# Designing a minibinder for a Trifolium medium disease resistance protein

The target is a CC-NBS-LRR disease resistance protein from Trifolium medium, possibly a single domain of it.

Target sequence: MLKHLHIKDIPGILTLQWIEGAAETLETLTIYDLPNLQTLPECLITMTRLKRLDIVGCHQLLNLPSDIHLLADLEYLVINECPELCRKCDPQSGEYWPMIAHIKTVLIGEPRGQDEE

Starting minibinder: MIEEVIKEIIEKIKNGELDIDYYENKKGEVYLRIGKGKNKEEYRKFISEIFKKIPQDKILEFLLKLIKKLKENDLYKYNPKKKYGLEIYLAFN

Co-folded model of the target and the binder:
């Protein structure tokens, strides 16, 4: 079964709902430079084996799933080059920080100063 | 419909019209990179056109079938210096 999925530089990927077929087994999900991805899949919160989530360069992603704290095995969260997510996940002021602060290693890149609300 | 897209990809690889890096390690982990063109923008345009033909809910099926066809045709190549194109890493236990 699929344990590790890394995806980079695919403009034609608009959603990640298709990952659902691997949600029970996936331990690593790393997505880099998906310029047209606007949402994370609903099945993300069911990935109870997921240990690492990297979201890098996905400029149109605005939100994390509200129940991301349910990922009990998640040890590494990297969010970088995602202006809105970086702002929302900021340890000092981000509205999402309470949902992710329990994760062993959280690396949030500097927001690009975009205020799109 | 995804079978037609896969057939086109395989034919273009055989004809030298597409670059591919395909590698499977001893653990069964698959590295797949597909590209066309001379620079990043040309690769991105090519990849975008391919994925327009694939329903979003069929993307995993497409990737797995493409890898199967690459294996069946012995179309593997490893080029660690190539920086452009589609990049997918799949690992199975």
């Amino acid at each position: 079964m699929l344990k590790h999925l890394h995806i980079k530089d695919i403009p034609g990927i608009l959603t990640l709902q298709w990952i659902e077929g691997a949600a029970e087994t996936l331990e690593t999900l790393t997505i880099y430079d998906l310029p047209n991805l606007q949402t994370l899949p609903e099945c993300l919160i069911t990935m109870t084996r997921l240990k690492r989530l990297d979201i890098v360069g996905c400029h149109q992603l605005l939100n994390l799933p509200s129940d991301i704290h349910l990922l009990a095995d998640l040890e590494y969260l990297v969010i970088n080059e995602c202006p809105e997510l970086c702002r929302k996940c900021d340890p000092q002021s981000g509205e999402y920080w309470p949902m992710i602060a329990h994760i062993k290693t959280v690396l949030i890149g500097e927001p690009r100063g975009q205020d799109e609300e | 419909m995804i079978e037609e897209v896969i057939k086109e990809i395989i034919e273009k690889i055989k004809n030298g019209e597409l670059d591919i890096d395909y590698y499977e390690n001893k653990k069964g982990e698959v590295y797949l990179r597909i590209g066309k063109g001379k620079n990043k923008e040309e690769y991105r345009k090519f990849i975008s056109e391919i994925f327009k033909k694939i329903p979003q809910d069929k993307i995993l099926e497409f990737l797995l079938k493409l890898i199967k066809k690459l294996k069946e045709n012995d179309l593997y190549k490893y080029n660690p210096k190539k920086k452009y194109g589609l990049e997918i890493y799949l690992a199975f236990n």

All structures and binding outcomes described here come from computation, not from measurement.

## The second strand and second helix

Q: What does Glu29Arg do in the binder's second strand?

A: It is predicted to be neutral, so the starting design remains the parent. Both side chains only graze target His4, and reversing the charge adds no contact.

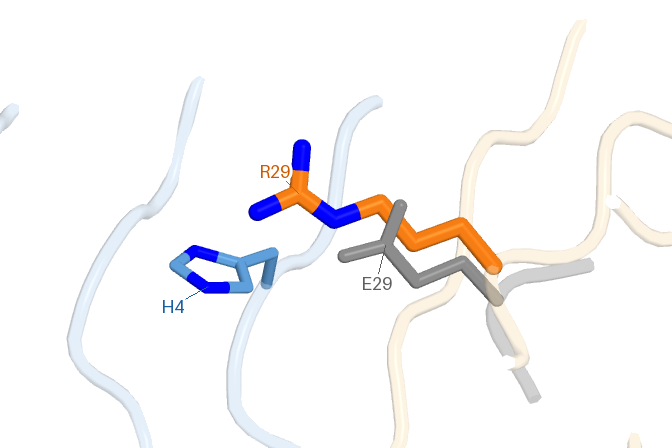
Glu29Arg beside target His4, with the old side chain in gray, the new one in orange and target residues in blue. Throughout, dashed lines are the polar contacts of just the one model drawn; the text counts only contacts that most of the models share.

Q: How does Phe51Val fare in the second helix?

A: The mutation is predicted to be tolerated, but is not kept. Phenylalanine lies against target Ile10, Gly12 and Ile13, whereas the smaller valine reaches only Gly12. The lost hydrophobic contact has no evident cost here.

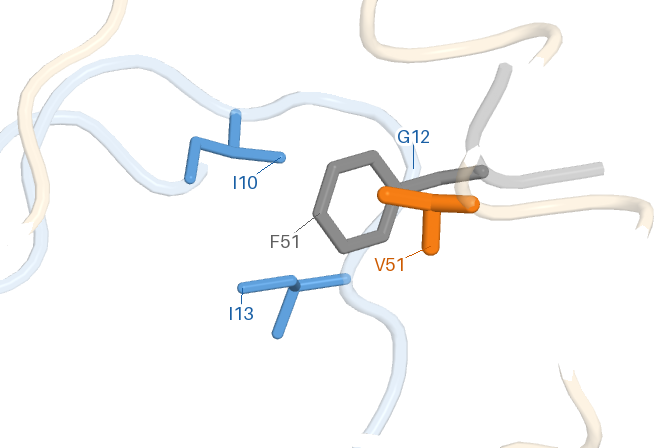
Phe51Val with target Ile10, Gly12 and Ile13.

## The loop between helices and the third strand

Q: What happens with Gln56Leu, in the loop before the third helix?

A: The variant is predicted to bind worse and is dropped. The binder's Gln56 hydrogen-bonds to the backbone of target Gly12, Leu14 and Thr15, and rests against Leu14. Leucine's side chain cannot make such bonds, a likely reason for the decline, though the variant's placement is too uncertain to read its contacts.

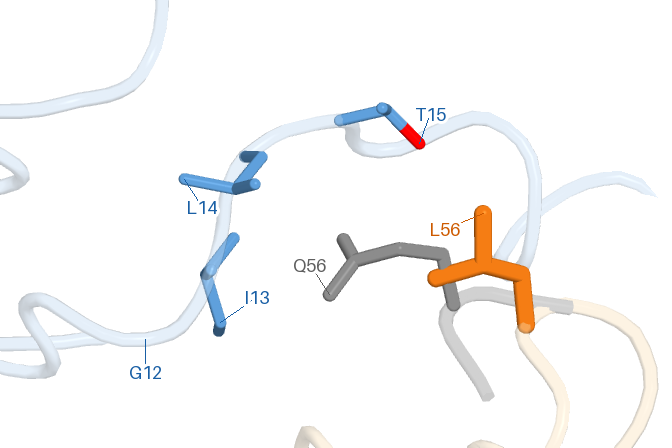
Gln56Leu with target Gly12, Ile13, Leu14 and Thr15.

Q: What if Gln56Leu comes with Gly85Leu and Ile88Leu?

A: This too is a poorer predicted binder, and the parent stands. Leu56 gives up the hydrogen bonds and merely brushes target Trp18. Leu85 loses glycine's faint contact with target Asp9, and Leu88 trades packing against target Ile10 for glancing contacts with His6 and Ile7. Losing glutamine could be enough to explain the result, as it is harmful alone.

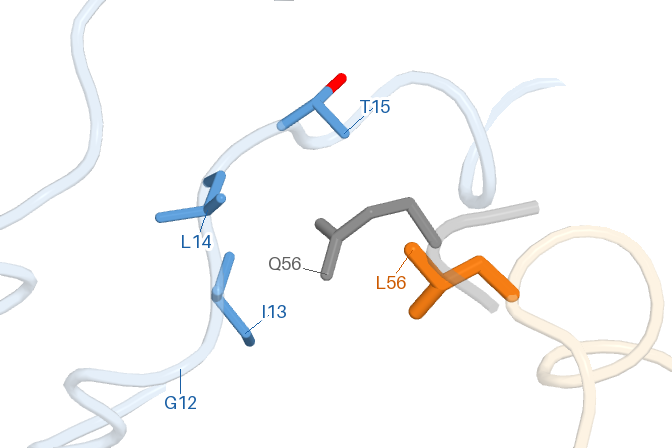
Gln56Leu, one of this trial's mutations, with target Gly12 through Thr15.

Q: What is the effect of Asn93Trp at the binder's C-terminus?

A: Predicted binding is about the same, and asparagine stays. Either residue makes a main-chain hydrogen bond with target Met1, which needs no particular side chain. Tryptophan also leans on target Lys3, without apparent benefit.

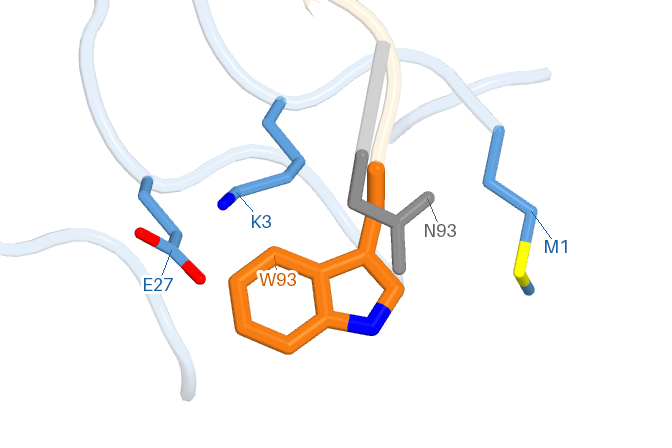
Asn93Trp with target Met1, Lys3 and Glu27.

## The rim and the hydrophobic contacts

Q: How do Lys12Glu, Ser48Thr and Asp57Glu fare together?

A: The combination is predicted to bind better and becomes the parent. Binder position 12, in the first helix, has no lasting target contact either way. Position 48, in the second helix, shifts its light touch from target Gly12 to Pro11, and loop position 57 still skims target Trp18. Binder Ile88 loses contact with target Ile10. These contacts do not explain the gain, and no single mutation can be credited.

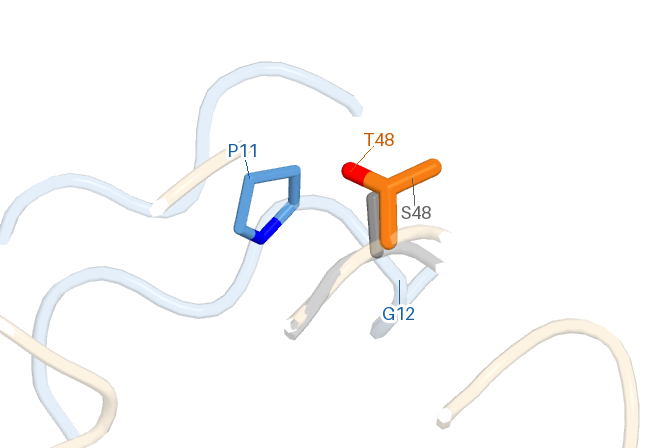
Ser48Thr with target Pro11 and Gly12.

Q: What does Leu90Met do in the third strand?

A: It is predicted to be advantageous and is carried forward. Both residues sit against target Leu2 and Leu5. With the partners unchanged, one possible explanation is that flexible, unbranched methionine fits this hydrophobic surface more closely.

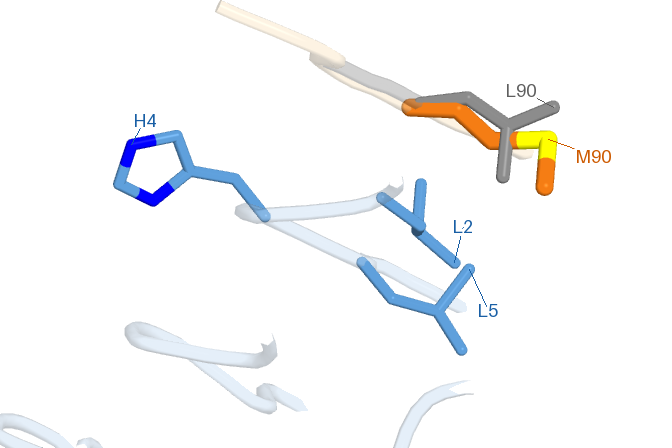
Leu90Met with target Leu2, His4 and Leu5.

Q: How does Phe51Ile compare with the parent?

A: The mutation is predicted to be deleterious, so phenylalanine stays. Isoleucine still meets target Ile10 and Gly12 but misses Ile13. That loss alone is a weak explanation, since valine loses more and is tolerated in an earlier parent.

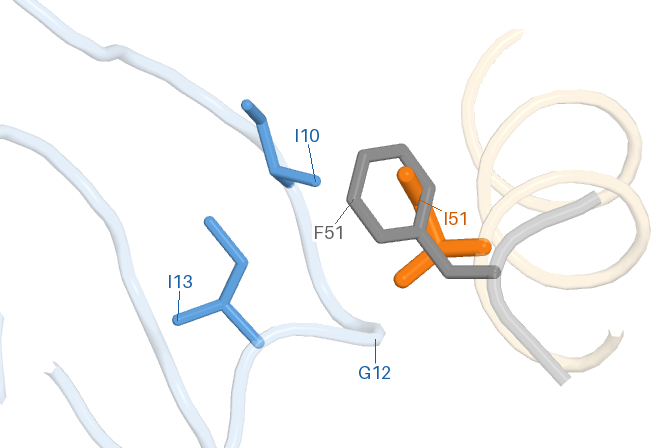
Phe51Ile with target Ile10, Gly12 and Ile13.

Q: What comes of Leu86Met, near the start of the third strand?

A: The result is a better predicted binder and the new parent. Methionine keeps leucine's contact with target Ile10. Meanwhile, binder Tyr43 gains a hydrogen bond to the backbone of target Asp9, and binder Arg44 stops packing against Asp9. The benefit may come from this small rearrangement around the target's loop.

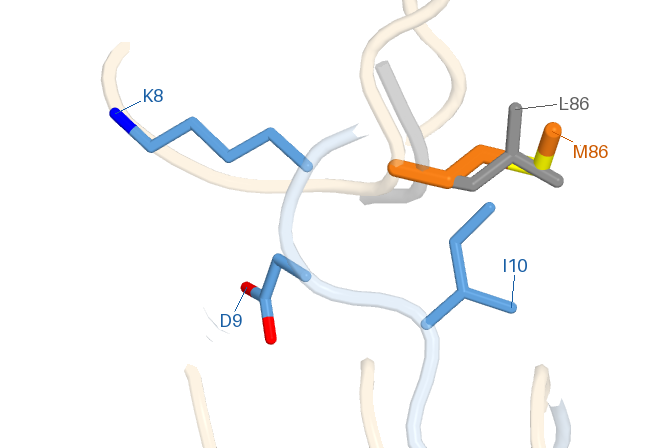
Leu86Met with target Lys8, Asp9 and Ile10.

Q: What happens when Ile47Met, Leu60Ile and Gly85Leu are combined?

A: The variant is predicted to bind far worse and is discarded. Met47, in the second helix, loses isoleucine's contact with target Pro11. Ile60, in the third helix, keeps target Trp18 and adds Gly21 and Ala22, while Leu85 leaves target Lys8 and Asp9 to graze His4.

The binder shifts on the target and loses its Tyr43 hydrogen bond. Binder Lys27 and Arg44 come near target Arg52 and Lys8, respectively, bringing positive charges together. The displacement probably matters, but cannot be assigned to one mutation.

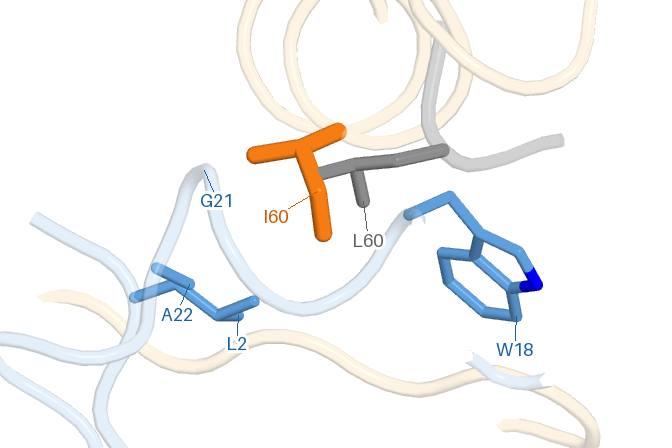
Leu60Ile with target Leu2, Trp18, Gly21 and Ala22.

## The N-terminus and the strand pairing

Q: What is the effect of Met1Ser on the binder?

A: It is predicted to be neutral and is not adopted. Neither residue at this terminus makes a persistent contact with the target.

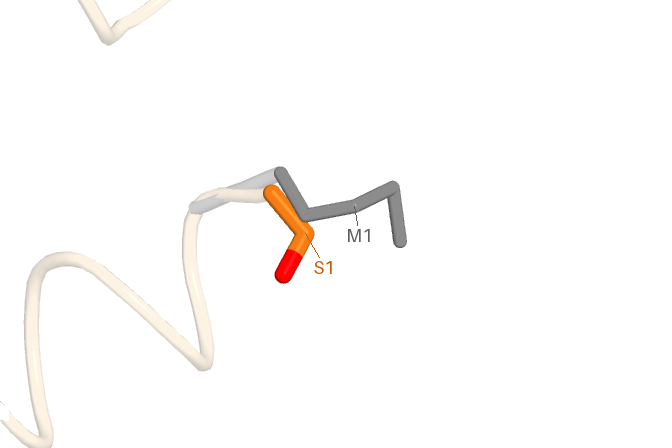
Met1Ser, with no target residue near enough to draw.

Q: How do Glu57Phe, Met86Asp and Glu87Trp fare as a set?

A: They are predicted to be severely damaging, and the parent is retained. Phe57, like glutamate, only skims target Trp18. Asp86 abandons target Ile10 and puts a negative charge near target Asp9. Trp87 keeps the main-chain bond with target Lys8, but loses glutamate's hydrogen bond to target His6 and its packing against both residues. Binder Tyr43 and Ile47 also lose their holds on target Asp9 and Pro11. Charge repulsion and lost contacts are both plausible causes.

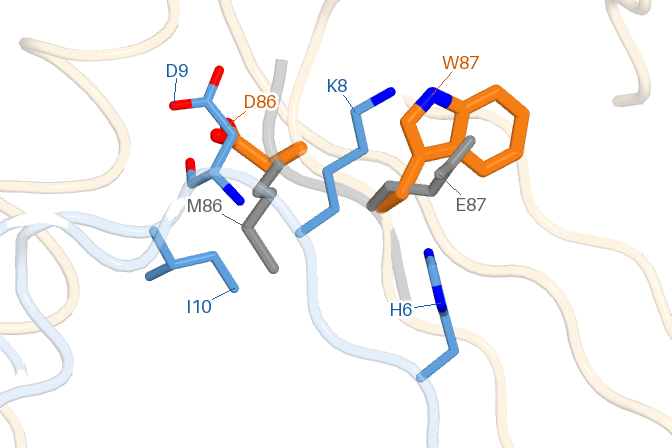
Glu87Trp and Met86Asp with target His6, Lys8, Asp9 and Ile10.

## Around target Asp9 and Pro11

Q: What does Arg44Ser do in the second helix?

A: It is predicted to be tolerated, though arginine stays. Arginine forms a salt bridge with target Asp9 and lies against Pro11, whereas serine retains only a faint touch on Pro11. The bridge seems dispensable, perhaps because water competes for charged groups.

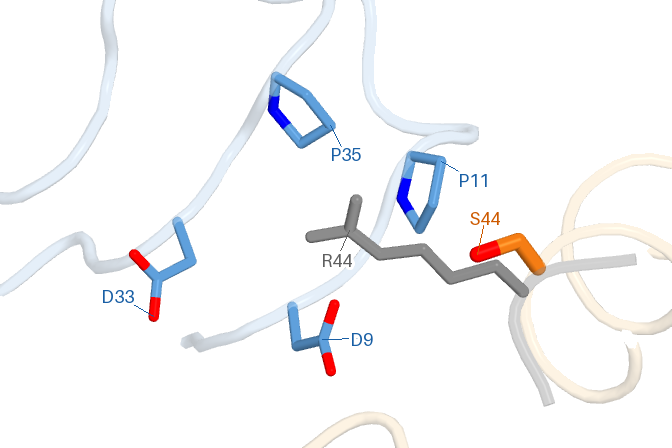
Arg44Ser with target Asp9, Pro11, Asp33 and Pro35.

Q: And Arg44Asn?

A: Predicted binding again changes little, and the parent stands. Asparagine also loses the bridge and just brushes target Pro11. Here binder Lys40 pairs with target Asp9 instead, although the serine variant suggests no substitute is needed.

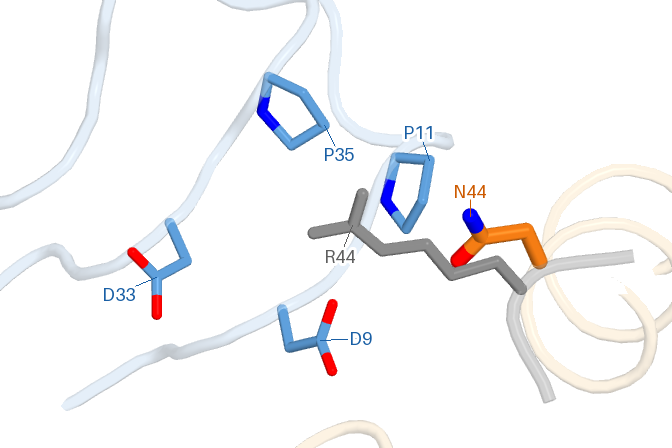
Arg44Asn with target Asp9, Pro11, Asp33 and Pro35.

Q: What comes of Tyr23Arg, Arg44His and Leu63Ile together?

A: The set is predicted to be beneficial and becomes the parent. Binder position 23, in the first strand, has no stable target contact before or after. His44 replaces the salt bridge with a hydrogen bond to target Asp9 and keeps Pro11. In the third helix, Ile63 settles against target Trp18, which this parent's leucine does not reliably reach. The backbone of binder Gly85 also gains a hydrogen bond to Asp9. This trial alone cannot apportion the credit.

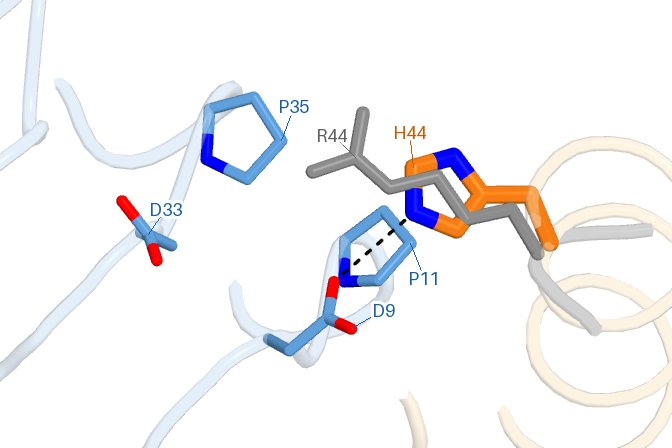
Arg44His with target Asp9, Pro11, Asp33 and Pro35.

Q: What happens with the reversal His44Arg?

A: It is predicted to be neutral, so histidine is kept. Arginine restores the salt bridge with target Asp9 and still contacts Pro11. The preceding gain therefore probably comes from Leu63Ile, Tyr23Arg or both, with Ile63 offering the more direct explanation.

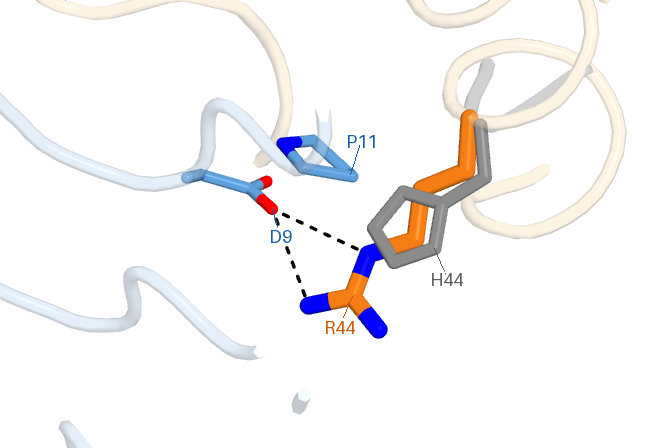
His44Arg with target Asp9 and Pro11.

## Around target Ile10 and Trp18

Q: How do Phe51Met, Leu60Ile and Asn93Gln compare with the parent?

A: Together they are predicted to be tolerated, but are not carried forward. Each preserves its position's target partners: Ile10 and Gly12 for Met51, Trp18 for Ile60, and Met1 and Lys3 for Gln93. This suggests that Leu60Ile alone does not account for the large drop seen alongside Ile47Met and Gly85Leu.

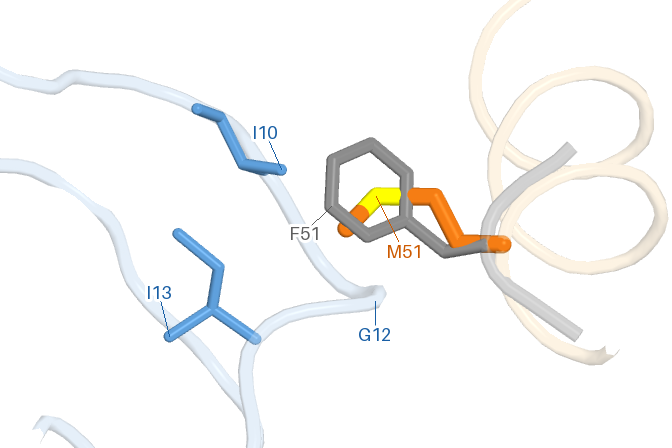
Phe51Met with target Ile10, Gly12 and Ile13.

Q: What is the effect of Glu57Phe, Ile63Trp and Met86His?

A: This is a much poorer predicted binder, and it is set aside. Phe57 still only grazes target Trp18. Trp63 keeps Trp18 and extends to target Ile7, Ile10 and Ile13, while the more polar His86 remains against Ile10. However, binder Tyr43 loses both its hydrogen bond and its packing with target Asp9, and binder Ile47 leaves target Pro11. The bulky tryptophan may push the second helix away, but the other mutations could contribute.

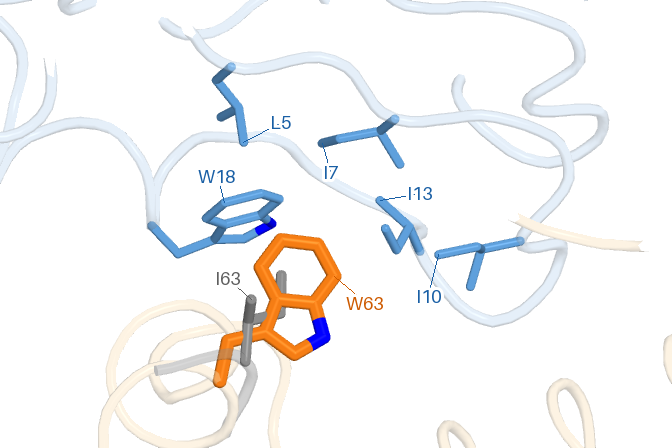
Ile63Trp with target Leu5, Ile7, Ile10, Ile13 and Trp18.

## The resulting design

The best design carries Lys12Glu, Tyr23Arg, Arg44His, Ser48Thr, Asp57Glu, Leu63Ile, Leu86Met and Leu90Met. It is predicted to bind far better than the start, with a confidently modelled interface.

Final sequence: MIEEVIKEIIEEIKNGELDIDYRENKKGEVYLRIGKGKNKEEYHKFITEIFKKIPQEKILEFILKLIKKLKENDLYKYNPKKKYGMEIYMAFN

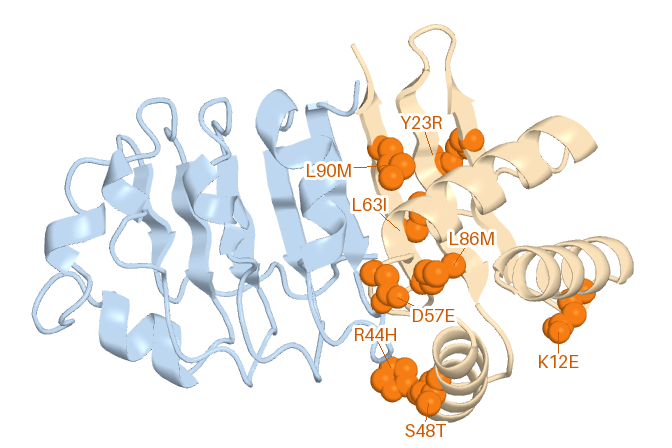
The whole final complex, with the target in pale blue, the binder in pale orange and side chains that differ from the start as orange spheres.

## What this target wants from a binder

The predictions favor a binder strand that pairs with the target's N-terminal stretch, Met1 to Lys8, through main-chain hydrogen bonds from Glu87, Tyr89, Ala91 and Asn93. Methionine is preferred to leucine at binder positions 86 and 90, facing target Ile10 and the Leu2 and Leu5 patch. Binder Phe92 covers target Met1 and Leu2.

Along the target's loop, the favored design uses Gln56 and Tyr43 to hydrogen-bond to the backbone, with Ile47 against target Pro11. Every large predicted decline loses those Tyr43 and Ile47 contacts. Binder position 51 suits phenylalanine, tolerates valine and, in combination, methionine, but disfavors isoleucine. Medium-sized aliphatic residues at binder positions 59, 60 and 63 cover target Trp18. Position 44 accepts varied polar side chains and needs no salt bridge.

The predictions argue against leucine at binder position 56. More tentatively, since these appear only in combinations, they discourage aspartate or histidine at 86, leucine at 85, methionine at 47, phenylalanine at 57 and tryptophan at 63 or 87. They favor keeping the binder seated on the target's loop over adding bulk to reach more residues.